Single and paired replacements in a nanobody modelled against glycine cleavage system protein H

The target is glycine cleavage system protein H from Bombilactobacillus: MADKTEEQYFWQEKLDNQHIRLGLNSAGQDEVGEVSFVDFPDDLKEVQAGDPIVSVEGAKSVTELESPIAGHVAKVNVDLLDHPEKINNDNHNDNWVIELY

The starting nanobody, numbered sequentially like the target, is: QVQLVESGGGLVQPGGSLRLSCAASGFTIGEYIMNWYRQVPGQGLEWVTSIHPGDITRYADSVKGRFTVSRDNPKSTVSLQMNSLKPEDTGVYYCMAEKLYSPDDDHWGQGTQVTVSS

All structures and binding outcomes here are computed predictions, and none has been measured in an experiment.

The first round makes two replacements in the binder's CDR3, Glu98 to Gln and Leu100 to Met. With this pair, the modelled complex seems more loosely bound. Glu98 forms a salt bridge with target Lys75, whereas neutral Gln only grazes it. Met keeps the leucine's contact with target Ala74 and also reaches target Tyr101. The lost charge pair is a plausible cause, although neither replacement is tested alone.

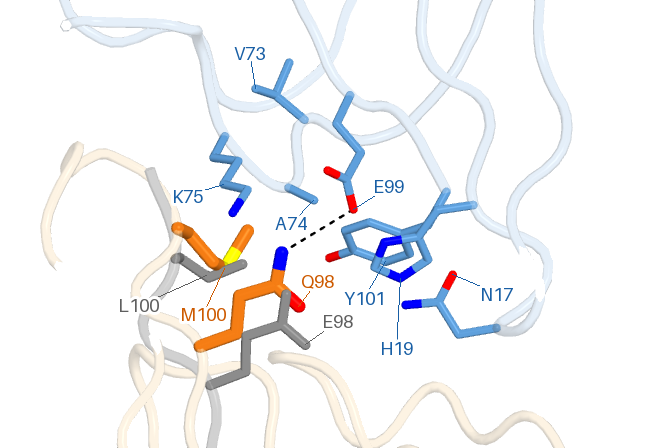
Glu98 to Gln and Leu100 to Met near target Ala74, Lys75, Glu99 and Tyr101, with old side chains gray, new ones orange and target residues blue. Throughout, dashed lines are the polar contacts of just the one model drawn; a bond that most other predictions lack is treated as absent in the text.

Next, His52 to Phe in CDR2 renders the binder far less potent in predicted binding. The histidine hydrogen-bonds to target His19 and rests against target Tyr101, but the variant cannot be placed reliably. Phe retains a ring without its polar nitrogens, which suggests that the hydrogen bond matters.

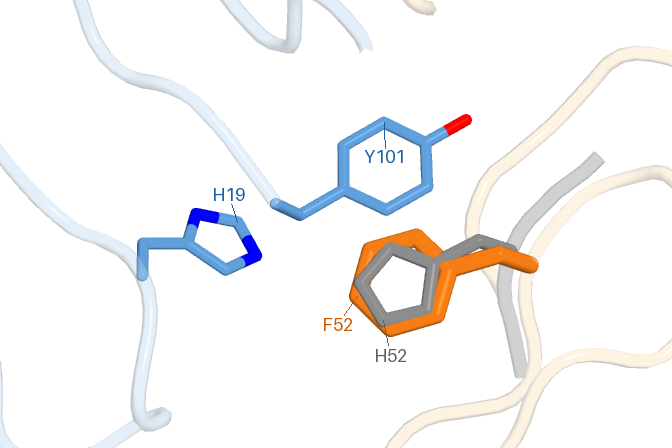
His52 to Phe beside target His19 and Tyr101.

Owing to Tyr59 to Gln in CDR2 together with Glu98 to Trp, the predicted complex weakens greatly. No dependable binding arrangement emerges. Tyr59 bonds to target Gln18 through its backbone, which Gln could also do, so the likelier cause is a bulky, uncharged ring displacing the salt bridge to target Lys75.

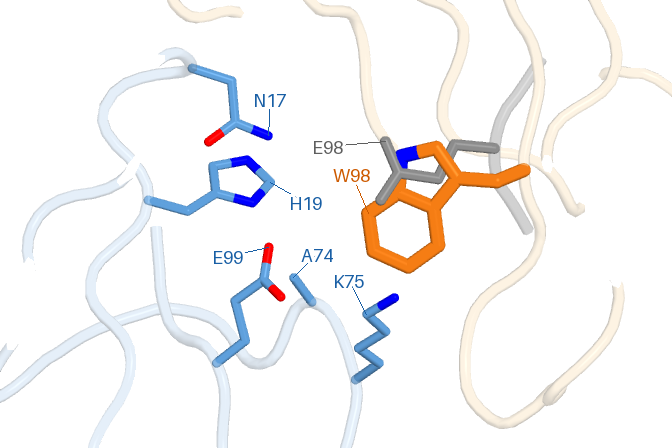
Glu98 to Trp near target Ala74, Lys75 and Glu99.

A variant with Pro53 to Ile in CDR2 and Pro103 to Trp in CDR3 is predicted to bind far more weakly than the working design, the best so far. Pro53 only brushes target Tyr101 and Pro103 lies against target Val78, while the variant's position is uncertain. Removing either proline could loosen a loop, and Trp may be too large for its site.

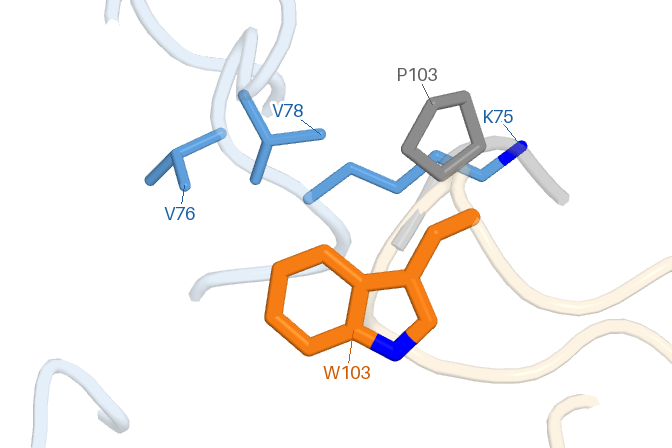
Pro103 to Trp laid onto the earlier design's pose, near target Lys75, Val76 and Val78.

With Tyr59 to Ile and Pro103 to Ala, the modelled complex seems about as tightly bound, and the working design stays. Ile preserves the backbone bond to target Gln18. Ala loses target Val78, while binder Trp47 and Arg58 gain contact with target Asp16 and Gln18, respectively. Pro103 thus appears dispensable in this combination.

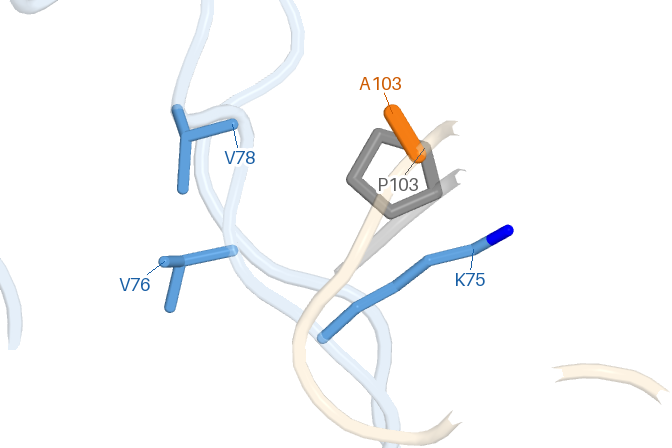
Pro103 to Ala near target Lys75, Val76 and Val78.

Tyr59 to Arg, paired with Tyr101 to Phe in the binder's CDR3, lowers predicted potency. The backbone bonds from these positions to target Gln18 and Ala74 both survive. Phe still touches target Val73 but trades Lys45 for Val76. Either the missing hydroxyl or the added positive charge could be responsible.

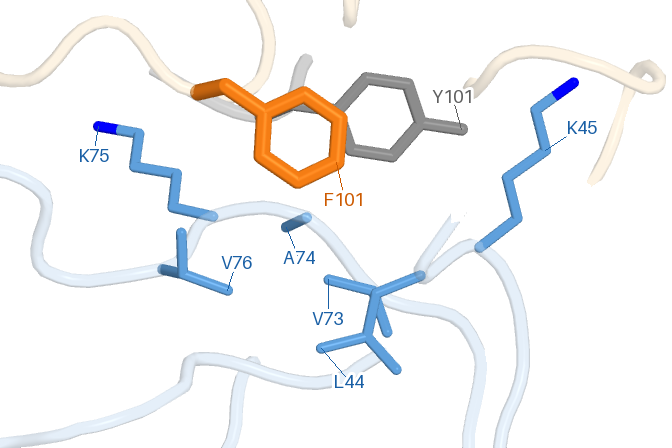
Binder Tyr101 to Phe among target Leu44, Lys45, Val73, Ala74 and Val76.

Owing to His52 to Phe combined with Gly54 to Arg, both in CDR2, the computed complex weakens sharply. Gly54 has no lasting target contact to lose, but the model can no longer settle on a placement. Phe52 alone has the same effect, so little can be learned about Arg54.

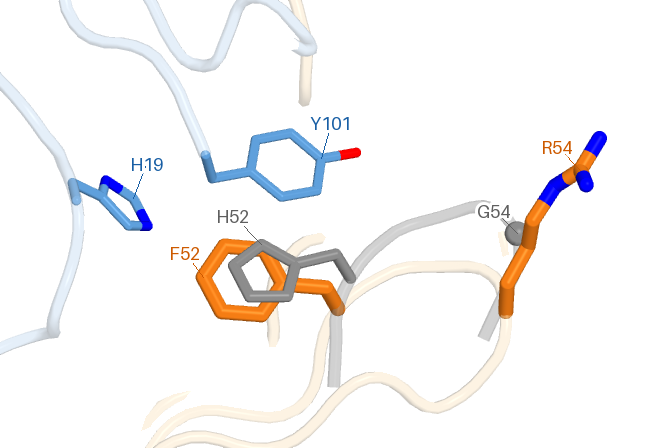
His52 to Phe and Gly54 to Arg near target His19 and Tyr101.

The His52 to Ile variant is predicted to bind far more weakly than the working design. It too lacks a reliable placement. Neither an aromatic nor a branched hydrophobic side chain substitutes for histidine, consistent with a need for its polar link to target His19.

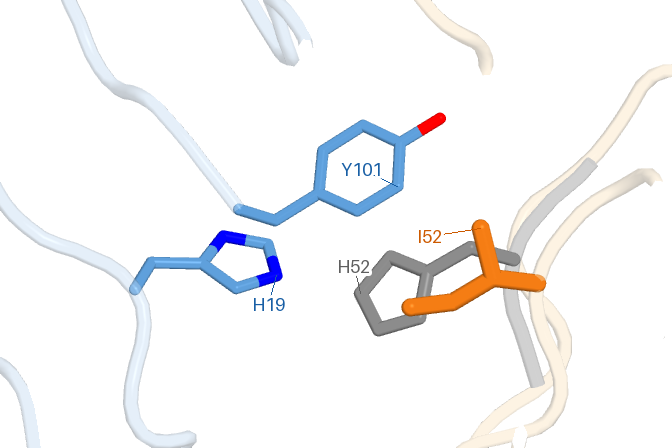
His52 to Ile beside target His19 and Tyr101.

With Arg58 to Leu in CDR2, the modelled complex seems more tightly bound, and this variant becomes the working design. Arg lightly touches target Gln18 and Tyr101, and Leu lightly touches Asn17, Gln18 and His19. Such marginal contacts do not explain the gain, although a shorter, uncharged side chain may be easier to accommodate.

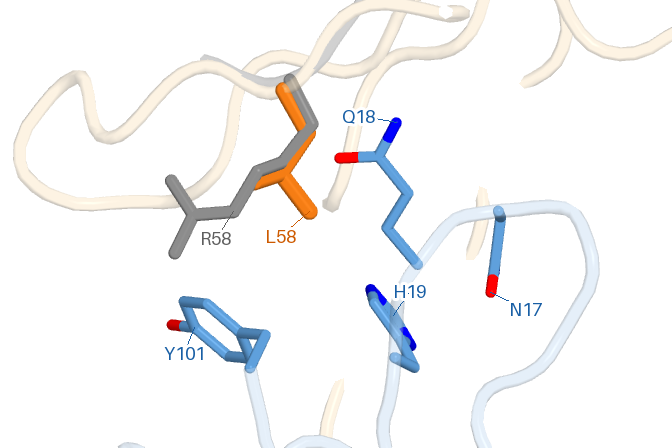
Arg58 to Leu near target Asn17, Gln18, His19 and Tyr101.

Ser102 to Ile in CDR3 renders the binder more potent in predicted binding and is carried forward alongside Leu58. Ser makes no persistent contact, whereas Ile meets the nonpolar side chain of target Val78. Neighbouring binder Tyr101 leaves target Lys45, packs against Val76 and gains hydrogen bonds to the backbones of Pro41 and Val76. Binder Glu98 also ceases to sit close to the like charge of target Glu99. The new hydrophobic contact may seat the whole loop better.

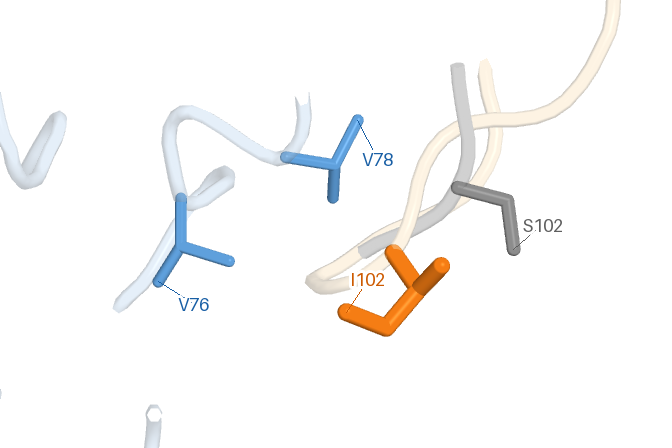
Ser102 to Ile beside target Val76 and Val78.

Owing to Leu100 to Ser, the predicted complex weakens. Ser exchanges packing on target Ala74 for a hydrogen bond to its backbone, and binder Ile33 gains contact with that alanine. Binder Tyr101 picks up a bond to the backbone of target Leu44 but loses those to Pro41, Ala74 and Val76. Leucine's bulk may help hold its neighbour in register with the target strand.

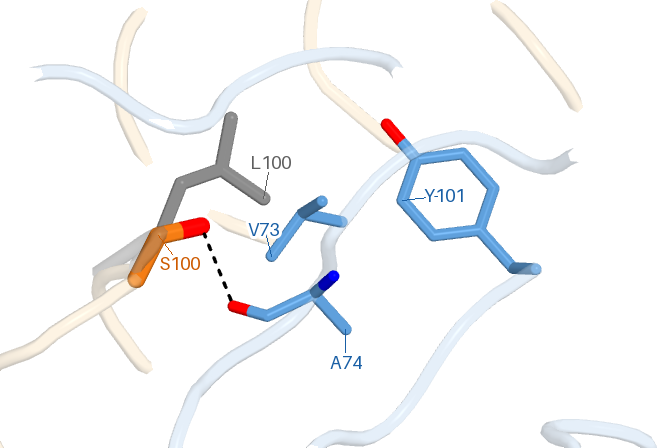
Leu100 to Ser near target Val73, Ala74 and Tyr101.

The Glu31 to Asp variant, altered in CDR1, is predicted to bind about as well as the working design and is not adopted. The side chain shortens but keeps its charge, and neither form engages the target consistently.

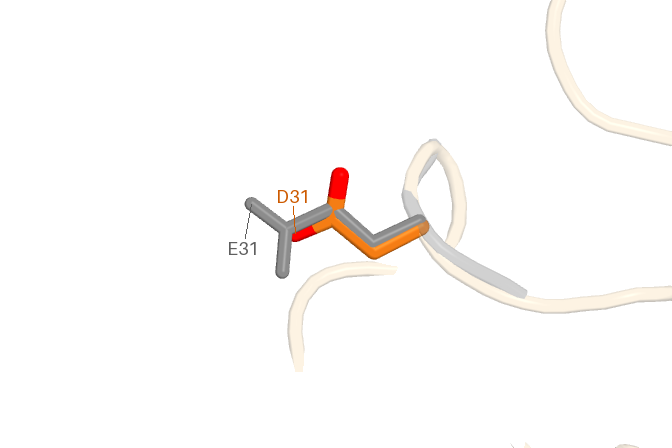
Glu31 to Asp, with no target residue close enough to draw.

With Tyr59 to Gly, the modelled complex seems about as tightly bound, and Tyr is retained. The hydrogen bond to target Gln18 persists without any side chain, indicating that this position contributes mainly through its backbone.

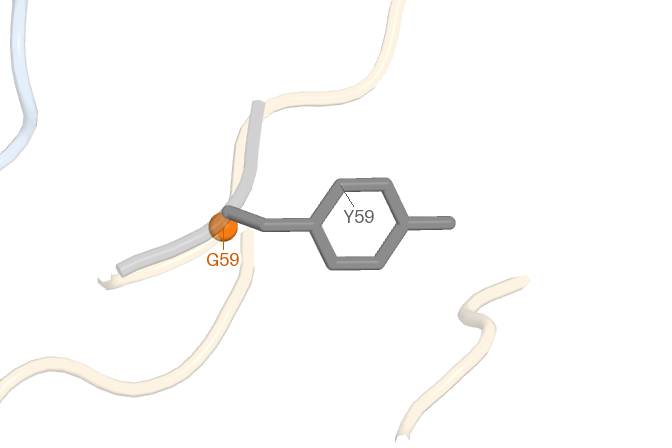
Tyr59 to Gly, with no target residue within drawing range.

Gly30 to Ser in CDR1 leaves predicted potency essentially unchanged, so the working design stands. Neither residue holds a contact with the target, and the added hydroxyl finds no partner there.

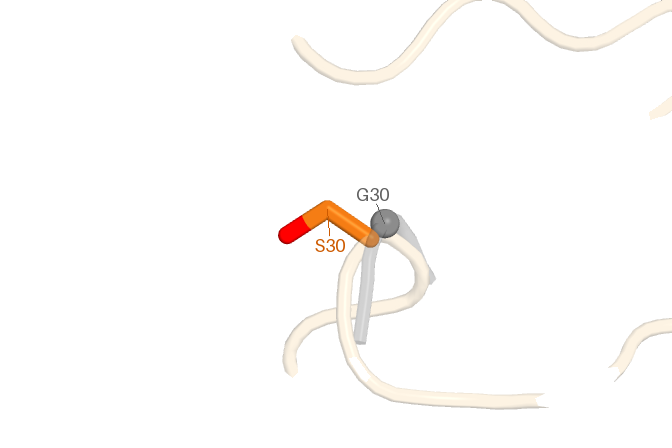
Gly30 to Ser, with no target residue near enough to show.

Owing to His52 to Gln together with Leu100 to Phe, the computed complex weakens greatly. With no trustworthy placement, the original contacts with target His19, Tyr101 and Ala74 cannot be followed. Gln can hydrogen-bond but lacks histidine's flat ring, and Phe may crowd target Ala74; the two effects cannot be separated.

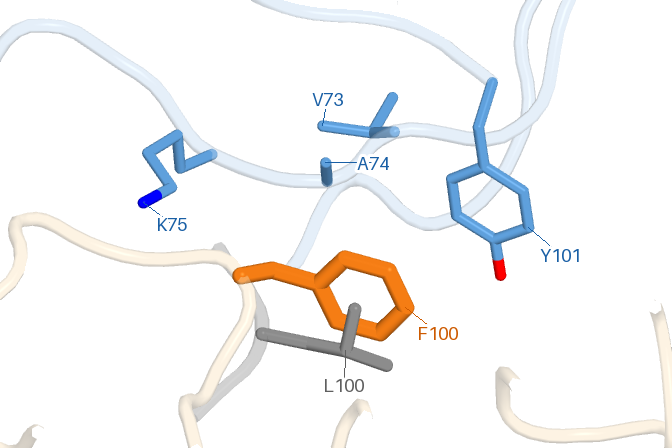
Leu100 to Phe laid onto the earlier design's pose, near target Val73, Ala74, Lys75 and Tyr101.

The Ile29 to Phe variant, altered in CDR1, is predicted to bind more weakly than the working design. Neither side chain has a steady hold on the target, yet binder Tyr101 loses its bond to target Pro41 and its packing on Leu44 and Val76. It returns to target Lys45, while binder Glu98 gains packing on Lys75. The larger ring may disturb CDR3 indirectly, from within the nanobody.

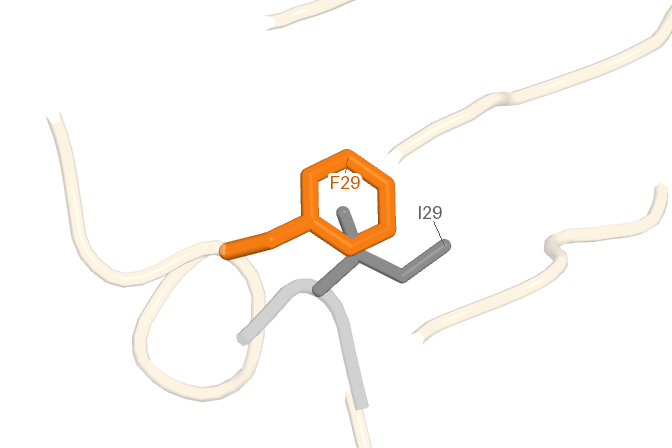
Ile29 to Phe, with no target residue close enough to draw.

With Gly54 to Asp and Ile102 to Arg, the modelled complex seems more tightly bound, and both enter the working design. Where Gly offers no contact, Asp lies against target Tyr101 and hydrogen-bonds to it. Arg preserves the isoleucine's packing on target Val78 and adds bonds to the backbones of Phe40 and Pro41, a role suited to its long aliphatic stem and hydrogen-donating tip. Binder Ile33 also gains contact with target Ala74. Either replacement, or both, could account for the improvement.

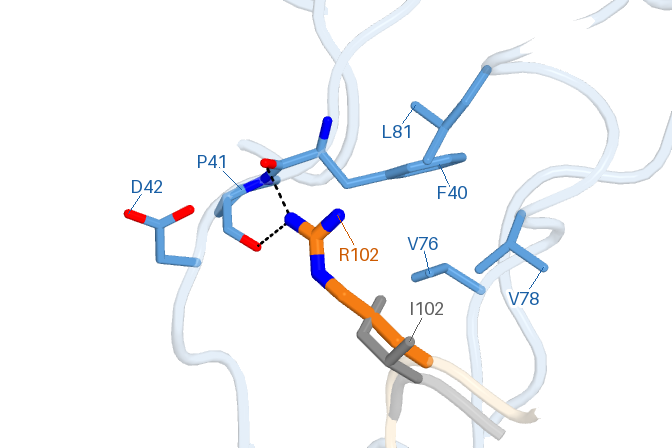
Ile102 to Arg near target Phe40, Pro41, Asp42, Val76, Val78 and Leu81.

Tyr59 to Gly, combined with Asp106 to Glu in CDR3, renders the binder less potent in predicted binding, and the pair is dropped. Gly keeps the backbone bond to target Gln18, and position 106 has no stable contact in either form. Elsewhere, binder Ile33 loses target Ala74, binder Tyr101 loses its backbone bond to Val76, and Arg102 loses its bond to Phe40. Because Gly59 alone is tolerated in the preceding working design, a shift of CDR3 caused by Glu106 is plausible but unproven.

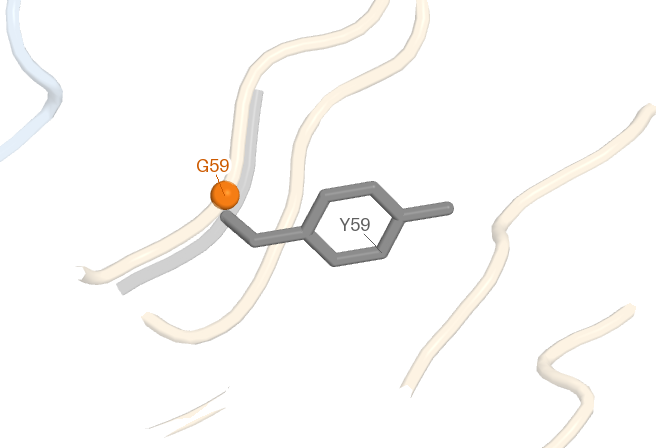
Tyr59 to Gly, with no target residue near enough to show.

The best design overall carries Gly54 to Asp, Arg58 to Leu and Ser102 to Arg. It is predicted to bind far better than the starting nanobody, through a confidently modelled interface.

Its sequence is: QVQLVESGGGLVQPGGSLRLSCAASGFTIGEYIMNWYRQVPGQGLEWVTSIHPDDITLYADSVKGRFTVSRDNPKSTVSLQMNSLKPEDTGVYYCMAEKLYRPDDDHWGQGTQVTVSS

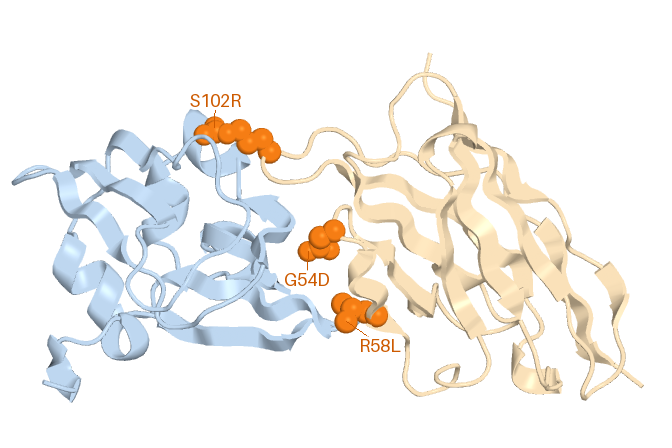
The whole final complex, with the target pale blue, the binder pale orange and the side chains that differ from the start as orange spheres.

The predictions favor a binder that grips the target strand from His72 to Val76 and the residues around it. In CDR3, they favor an acid at position 98 facing target Lys75, leucine at 100 against Ala74, and tyrosine at 101 packing on Leu44 and Val73 while its backbone pairs with Ala74 and Val76. Position 102 does best with a side chain long enough to cover target Val78, and arginine there also reaches the backbones of Phe40 and Pro41. In CDR2, the models favor His52 bonded to target His19, with His52, Asp54 and Ile56 gathered around target Tyr101, and leucine over arginine at 58. Framework Trp47 rests on target Asn17 and Gln18, while position 59 mainly supplies a backbone bond to Gln18.

The predictions argue against replacing His52, shrinking Leu100 to serine or enlarging Ile29 to phenylalanine. They also discourage removing the charge at 98 or placing large aromatic residues at 98, 100 or 103, although that evidence comes only from paired replacements. Small changes at binder positions 30 and 31 offer no predicted benefit.